Interviewer: The target is a DUF4248 domain-containing protein from Porphyromonadaceae.

Target sequence: MRTMKTPTQASCEVPPLEFRAYAVKELATLYFPHCEPGYAGRCLRRLIRRDPELLRQLQERGYRTRAHYLPPVAVQVLLEHLGTPQDFYEILRKS

Starting binder: GKLSKKERKKLIKKAKNQMALFKEVAKPKKAKREIEKAGKKTIRKIEKEKDKERAQRLLALNWATLQKILIKAEAEAAAAKAKKKSQ

This is the structural model for those sequences.
Amino acid sequence: MRTMKTPTQASCEVPPLEFRAYAVKELATLYFPHCEPGYAGRCLRRLIRRDPELLRQLQERGYRTRAHYLPPVAVQVLLEHLGTPQDFYEILRKS
Amino acid sequence: GKLSKKERKKLIKKAKNQMALFKEVAKPKKAKREIEKAGKKTIRKIEKEKDKERAQRLLALNWATLQKILIKAEAEAAAAKAKKKSQ
């Protein structure tokens, strides 16, 4: 007998964020777990490049144009910009 | 709680940012158009919403809706590719 393919671990699929540096593709995977991480990361970097104010804010917090990593405080700026999937799941779970 | 003008502007900005990111990731033009349509609908709803908690829920629903559109587009692309490979 084959069970439903619906994931039963929705809260476990979105691990808690830590205060540390993250690779851009790691962050992109939080938003797009079904996409190839390299592709998702390239798209996230393109979004950053196309938003001058976002880019400026990230650079103020140590992001360098060619870096594949975001320092811990820069990660917070990006999460504020887009919202966090974990927060969205929690809001949708509540009545 | 009552949704302030400043809070509304922040939620709308996040909805626009989500729409932009999902449009970057989506490959088919049809998926990009669906993402844009869904995001704009959410923005119009937030513009009219007066309750803070309901507006926050609208933003979370926007994210979920955009995810569904993207996943559907990815599944359709994978099915088409698998069919070609089996020929």

Designer: Every structure and binding outcome here is a prediction from modelled complexes, not a measurement.

Interviewer: Does L21F improve or worsen binding to the target?

Designer: It is predicted to improve it. Leucine 21, in the binder's first helix, sits against the target's F32, L44, L47 and L82. Phenylalanine keeps those contacts and also reaches Y31 and C43, so the larger ring probably fills this hydrophobic pocket more completely. This candidate becomes the current lead.

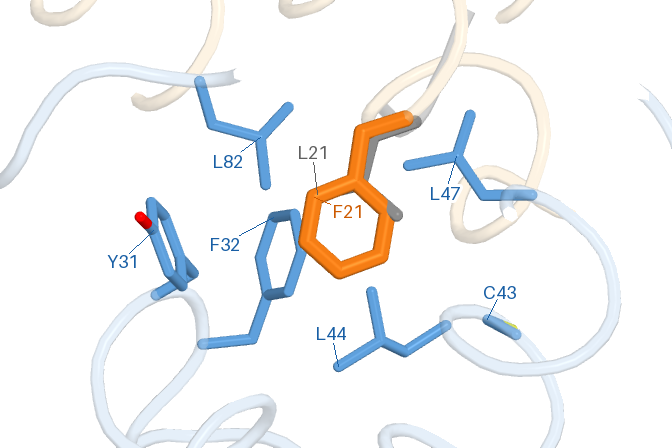
L21F among target Y31, F32, C43, L44, L47 and L82, with the old side chain gray, the new one orange and target residues blue. Only one of the repeated predictions is pictured each time, with dashes for its possible hydrogen bonds; the discussion ignores those that don't recur across predictions.

Interviewer: With F21L/E24K, is binding tightened or loosened?

Designer: Greatly loosened, going by the prediction. Returning to leucine gives up the target's Y31, C43 and L44. Nearby, the binder's E24 forms salt bridges with the target's R46 and R50, whereas lysine puts a positive charge beside R50. Poorer filling and repulsion may both contribute, and the lead stays as it is.

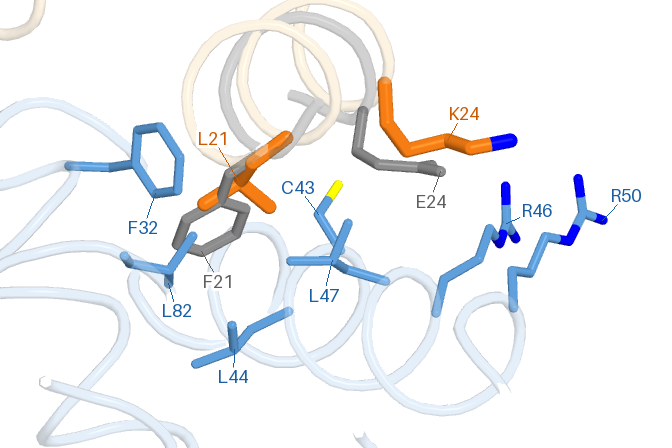
F21L/E24K with target F32, C43, L44, R46, L47, R50 and L82.

Interviewer: Is Q18R/E74A predicted to be the better binder?

Designer: No, predicted worse. Q18, in the binder's first helix, hydrogen-bonds to the backbone of target L82 and rests against F88. Arginine keeps only the F88 contact. In the binder's third helix, alanine removes E74's hydrogen bond to target H34. Either loss could be responsible, and neither edit is kept.

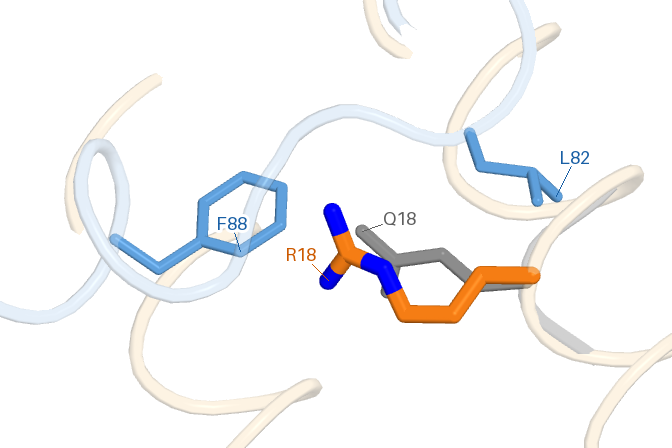
Q18R with target L82 and F88.

Interviewer: Tell me plainly whether N17E helps or harms binding.

Designer: It harms predicted binding badly. The binder's N17 lies against target H81 and hydrogen-bonds to both its side chain and its backbone. An amide can donate and accept hydrogen bonds, while the longer, charged glutamate only accepts, which may be the problem. The variant cannot be placed reliably on the target, so its contacts are unknown.

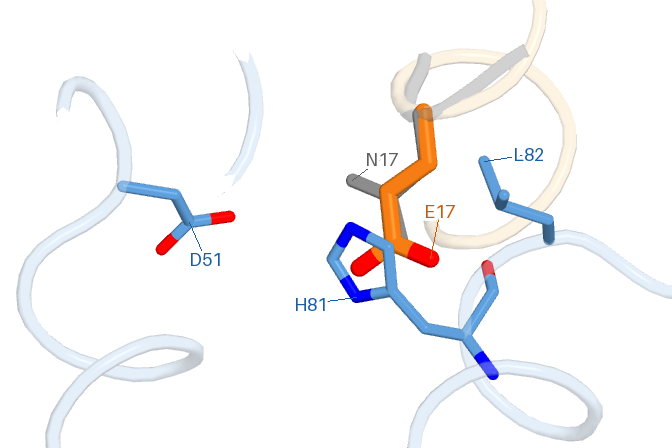
N17E laid onto the earlier design's pose, with target D51, H81 and L82.

Interviewer: Relative to the current lead, would F22L/E74I be expected to raise or lower binding?

Designer: Lower it sharply, most likely. Leucine at binder position 22 still touches target F32, but has no aromatic ring to offer it. Isoleucine at 74 loses the hydrogen bond to target H34. Elsewhere, the binder's K14 loses its salt bridge with target E80, and the binder's W63 trades target P85 for F32. I cannot divide the blame between the edits.

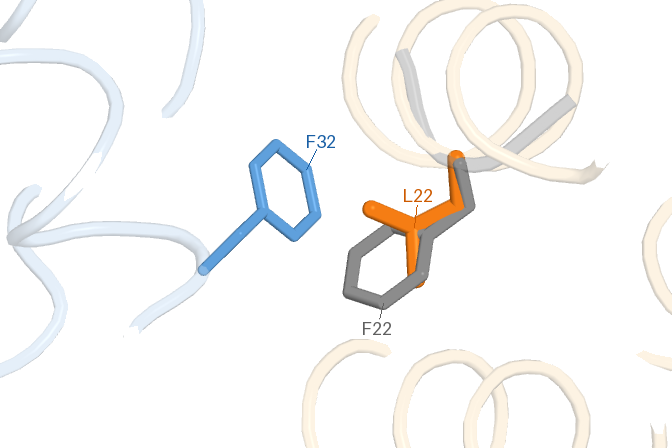
F22L with target F32.

Interviewer: Can you tell me whether K27E improves or worsens binding?

Designer: It worsens it in the model. K27, in the loop after the binder's first helix, lies against target Y39, while glutamate finds no lasting partner. Lysine's long, positively tipped chain plausibly suits an aromatic ring better than a short acid does.

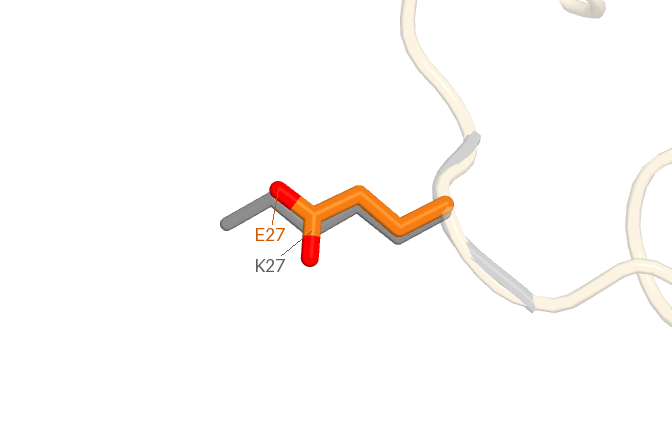
K27E, with the old binder laid onto the new pose and no target residue close enough to draw.

Interviewer: Does L70P tighten or loosen binding?

Designer: Seemingly neither, as modelled. Both residues touch target F32 from the binder's third helix. Contacts shuffle around them: the binder's Q67 gains target F32, for instance, while its F21 loses target L82. Proline usually strains a helix, so I would be cautious about this apparent tolerance. The lead keeps leucine.

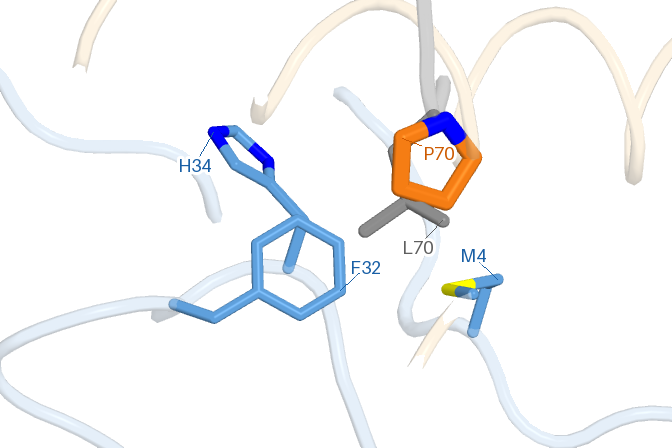
L70P with target M4, F32 and H34.

Interviewer: Is the E24G/K27E variant predicted to bind better?

Designer: No, predicted far worse. Glycine gives up the salt bridges to target R46 and R50 and the contact with L47, and position 27 again leaves target Y39. The whole pose shifts, separating the binder's K14 from target E80 and its Q18 from target F88. Since K27E alone costs less, removing E24's side chain probably adds to the damage.

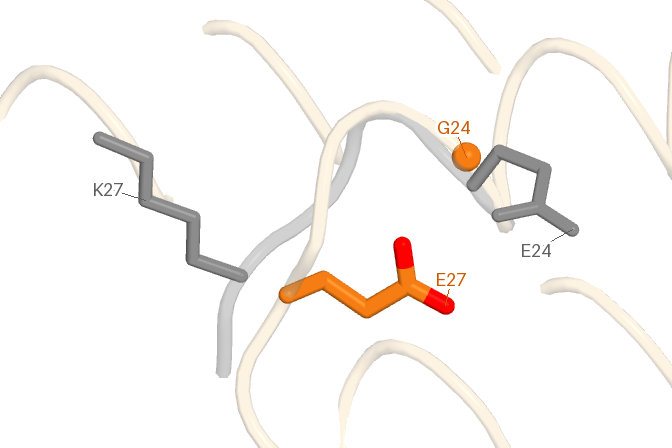
E24G/K27E, with the old binder laid onto the new pose and no target residue close enough to draw.

Interviewer: Does R57K help or harm binding?

Designer: Neither, really, in the prediction. R57, in the binder's third helix, touches target I91 and L92 and hydrogen-bonds to S95 and the backbone of I91. Lysine merely rests against S95. Those contacts near the end of the target chain seem to count for little. The lead is unchanged.

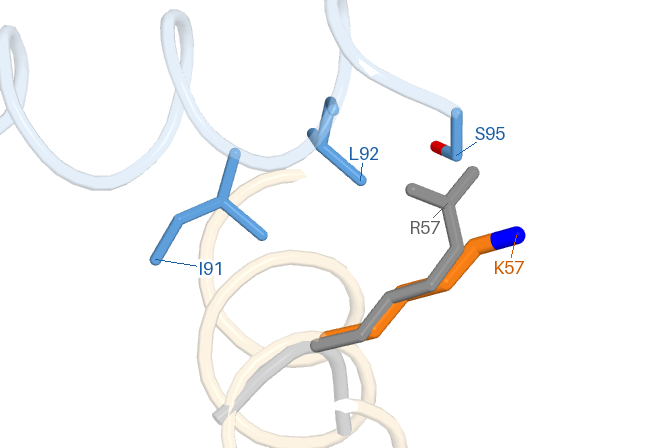
R57K with target I91, L92 and S95.

Interviewer: Would you expect K14H to raise or lower binding?

Designer: Lower it, most likely. K14, in the binder's first helix, forms a salt bridge with target E80. Histidine instead hydrogen-bonds to that residue's backbone, and the binder's K10 takes over the salt bridge. With the charge pairing replaced, the contacts do not clearly explain the drop.

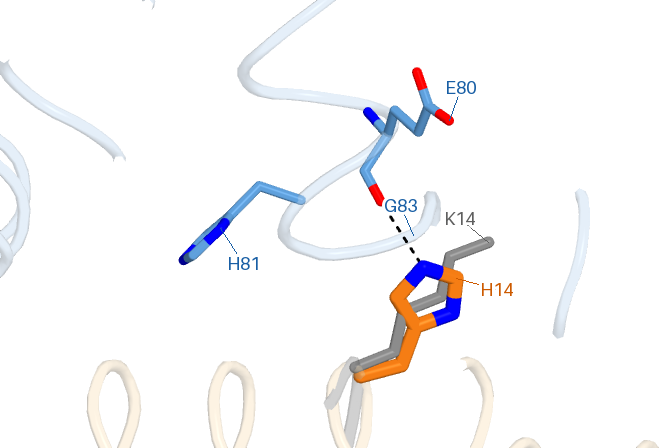
K14H with target E80, H81 and G83.

Interviewer: Does F22Y/E24Q improve or worsen binding?

Designer: It is computed to worsen it. Tyrosine stays against target F32 and adds a hydrogen bond to the backbone of Y31, but the binder's Q67 loses its own bond to that backbone. Glutamine at 24 still touches target R46 and L47 but cannot form salt bridges. I suspect the missing charge, though the edits are not separated.

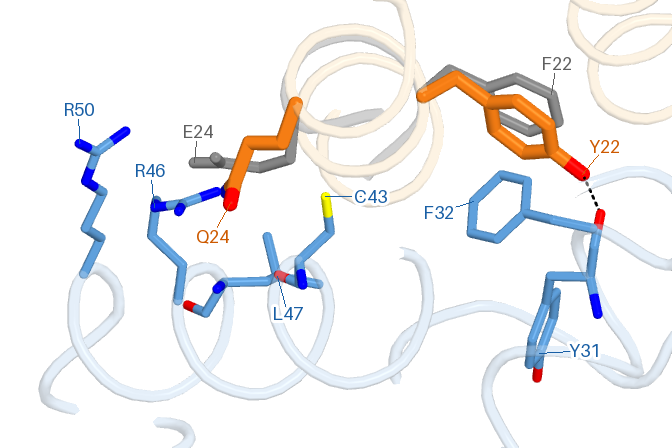
F22Y/E24Q with target Y31, F32, C43, R46, L47 and R50.

Interviewer: With F21M/Q56L, is binding tighter or looser?

Designer: Looser, by the look of the model. Methionine keeps the target's Y31, F32, L47 and L82 but misses C43 and L44. Binder position 56 only grazes target I91 with either residue. That points toward position 21, where a flexible chain probably fills the pocket less well than a ring.

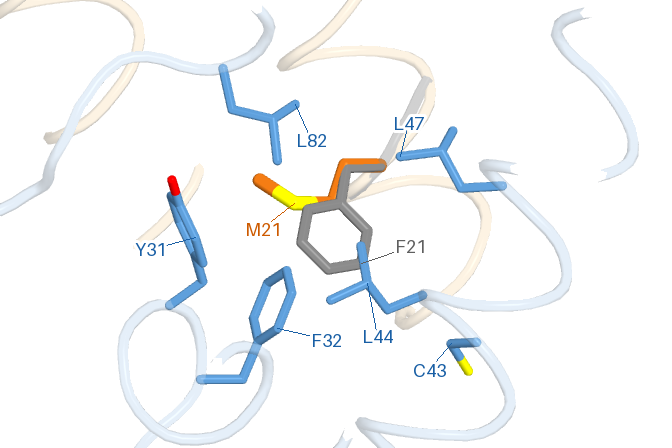
F21M with target Y31, F32, C43, L44, L47 and L82.

Interviewer: Is Q18N predicted to be the better binder?

Designer: No, predicted much worse, and no dependable pose emerges. Asparagine has the same amide as glutamine on a chain one carbon shorter, so it may fall short of the backbone of target L82 and of F88. The longer arginine also misses that backbone bond, which suggests that exact reach matters.

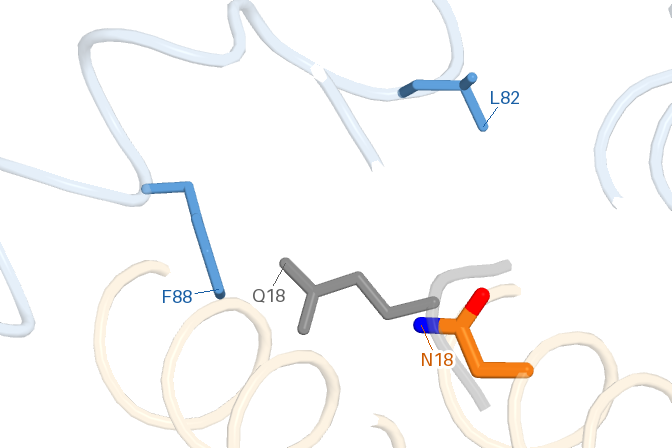
Q18N with target L82 and F88.

Interviewer: Tell me whether E24Q/L70M helps or harms binding.

Designer: Harms, according to the prediction. Glutamine stays against target R46 and R50, with a backbone hydrogen bond to R46, but the salt bridges go. Methionine touches target F32 as leucine does. The binder's W63 and Q67 gain F32 too, while its K14, Q18 and F21 lose ties to target E80, F88 and Y31, respectively. Lost charge is again a plausible cause, though not an isolated one.

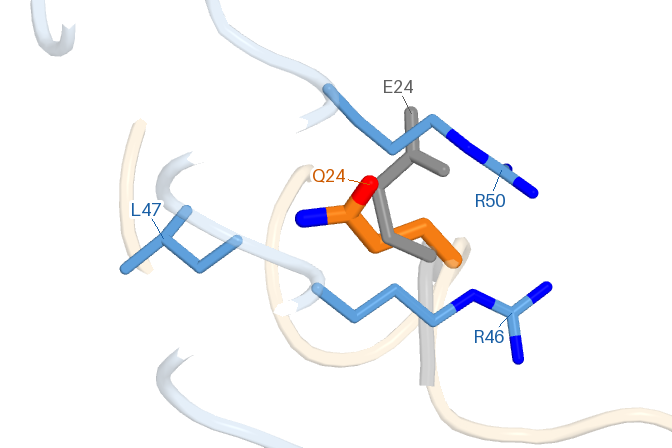
E24Q with target R46, L47 and R50, the old binder laid onto the new pose.

Interviewer: Against the current lead, should V25A raise or lower binding?

Designer: I expect it to lower it. V25, late in the binder's first helix, nestles against target F32 and C43 and has a backbone hydrogen bond with Y39. Alanine holds none of these, probably because it is too small to seat this end of the helix. The binder's K14 also loses its salt bridge with target E80.

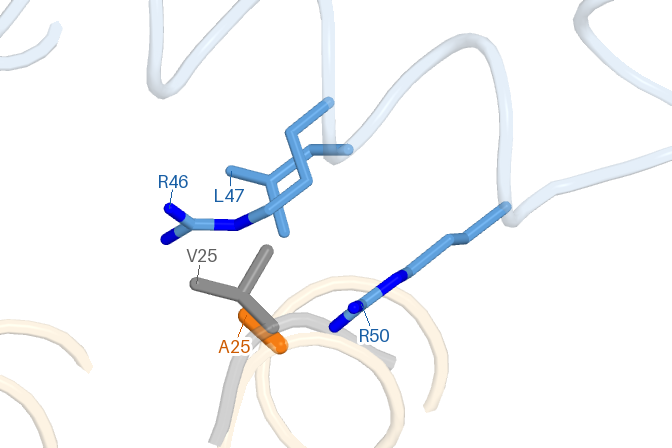
V25A with target R46, L47 and R50, the old binder laid onto the new pose.

Interviewer: Can you tell me whether K14I/W63F improves or worsens binding?

Designer: It improves it in the model. Isoleucine trades the salt bridge with target E80 for a hydrophobic contact with L82, so that bridge is apparently dispensable. In the third helix, phenylalanine meets the same target residues as tryptophan: Y31, P85, F88 and Y89. The binder's Q67 also gains a hydrogen bond to Y89, perhaps because the smaller ring leaves room. Neither edit can claim the credit alone, and both enter the current lead.

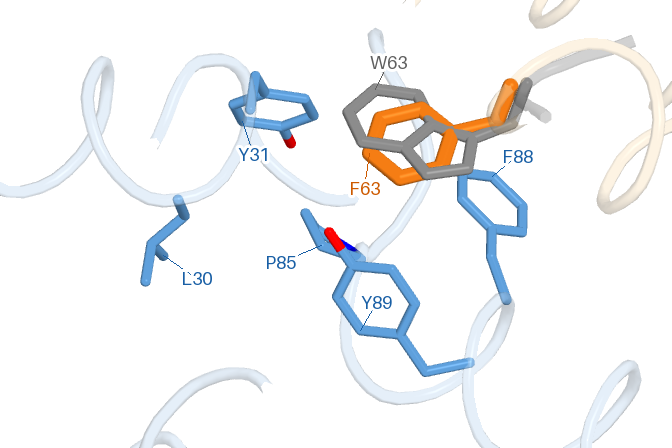
W63F with target L30, Y31, P85, F88 and Y89.

Interviewer: With R57L, is binding tightened or loosened?

Designer: Seemingly neither, as predicted. Leucine loses arginine's hydrogen bond to the backbone of target I91, but still touches that residue and reaches S95. As with lysine, the bond appears to matter little. The lead keeps arginine.

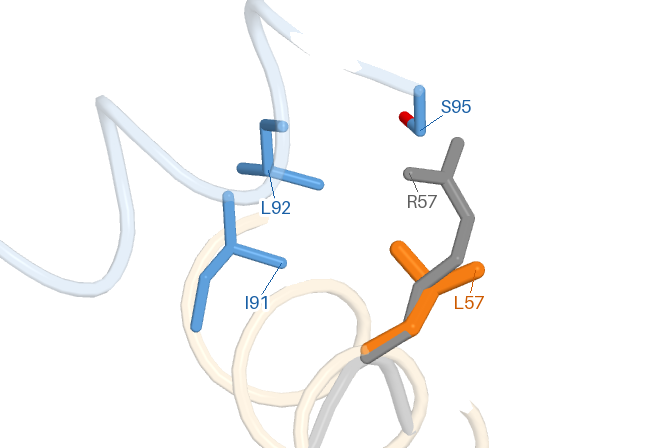
R57L with target I91, L92 and S95.

Interviewer: Which design comes out best overall?

Designer: The one carrying K14I/L21F/W63F. It is predicted to bind better than the starting binder, and its interface is modelled with confidence.

Final binder: GKLSKKERKKLIKIAKNQMAFFKEVAKPKKAKREIEKAGKKTIRKIEKEKDKERAQRLLALNFATLQKILIKAEAEAAAAKAKKKSQ

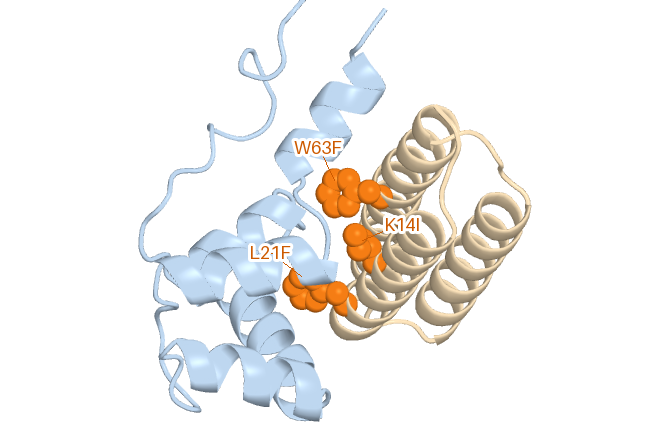
The whole final complex, with the target pale blue, the binder pale orange and side chains that differ from the start as orange spheres.

Interviewer: What does this target want from a binder?

Designer: The predictions favor a first helix with a hydrophobic centre and well-matched polar residues on either side. Binder position 21 does best with phenylalanine, in the pocket formed by the target's Y31, F32, C43, L44, L47 and L82, supported by V25 and probably F22. The binder's N17 and Q18 supply amides of suitable length for target H81 and the L82 backbone. Position 24 appears to need a negative charge facing target R46 and R50, and the loop's K27 suits target Y39.

The binder's I14, against target L82, and F63, against Y31, P85, F88 and Y89, are favored as a pair. Binder position 57 is permissive, and 70 appears so. The predictions argue against smaller side chains at 21 or 25, altered amides at 17 or 18, histidine at 14, an acid at 27, and removing or reversing the charge at 24.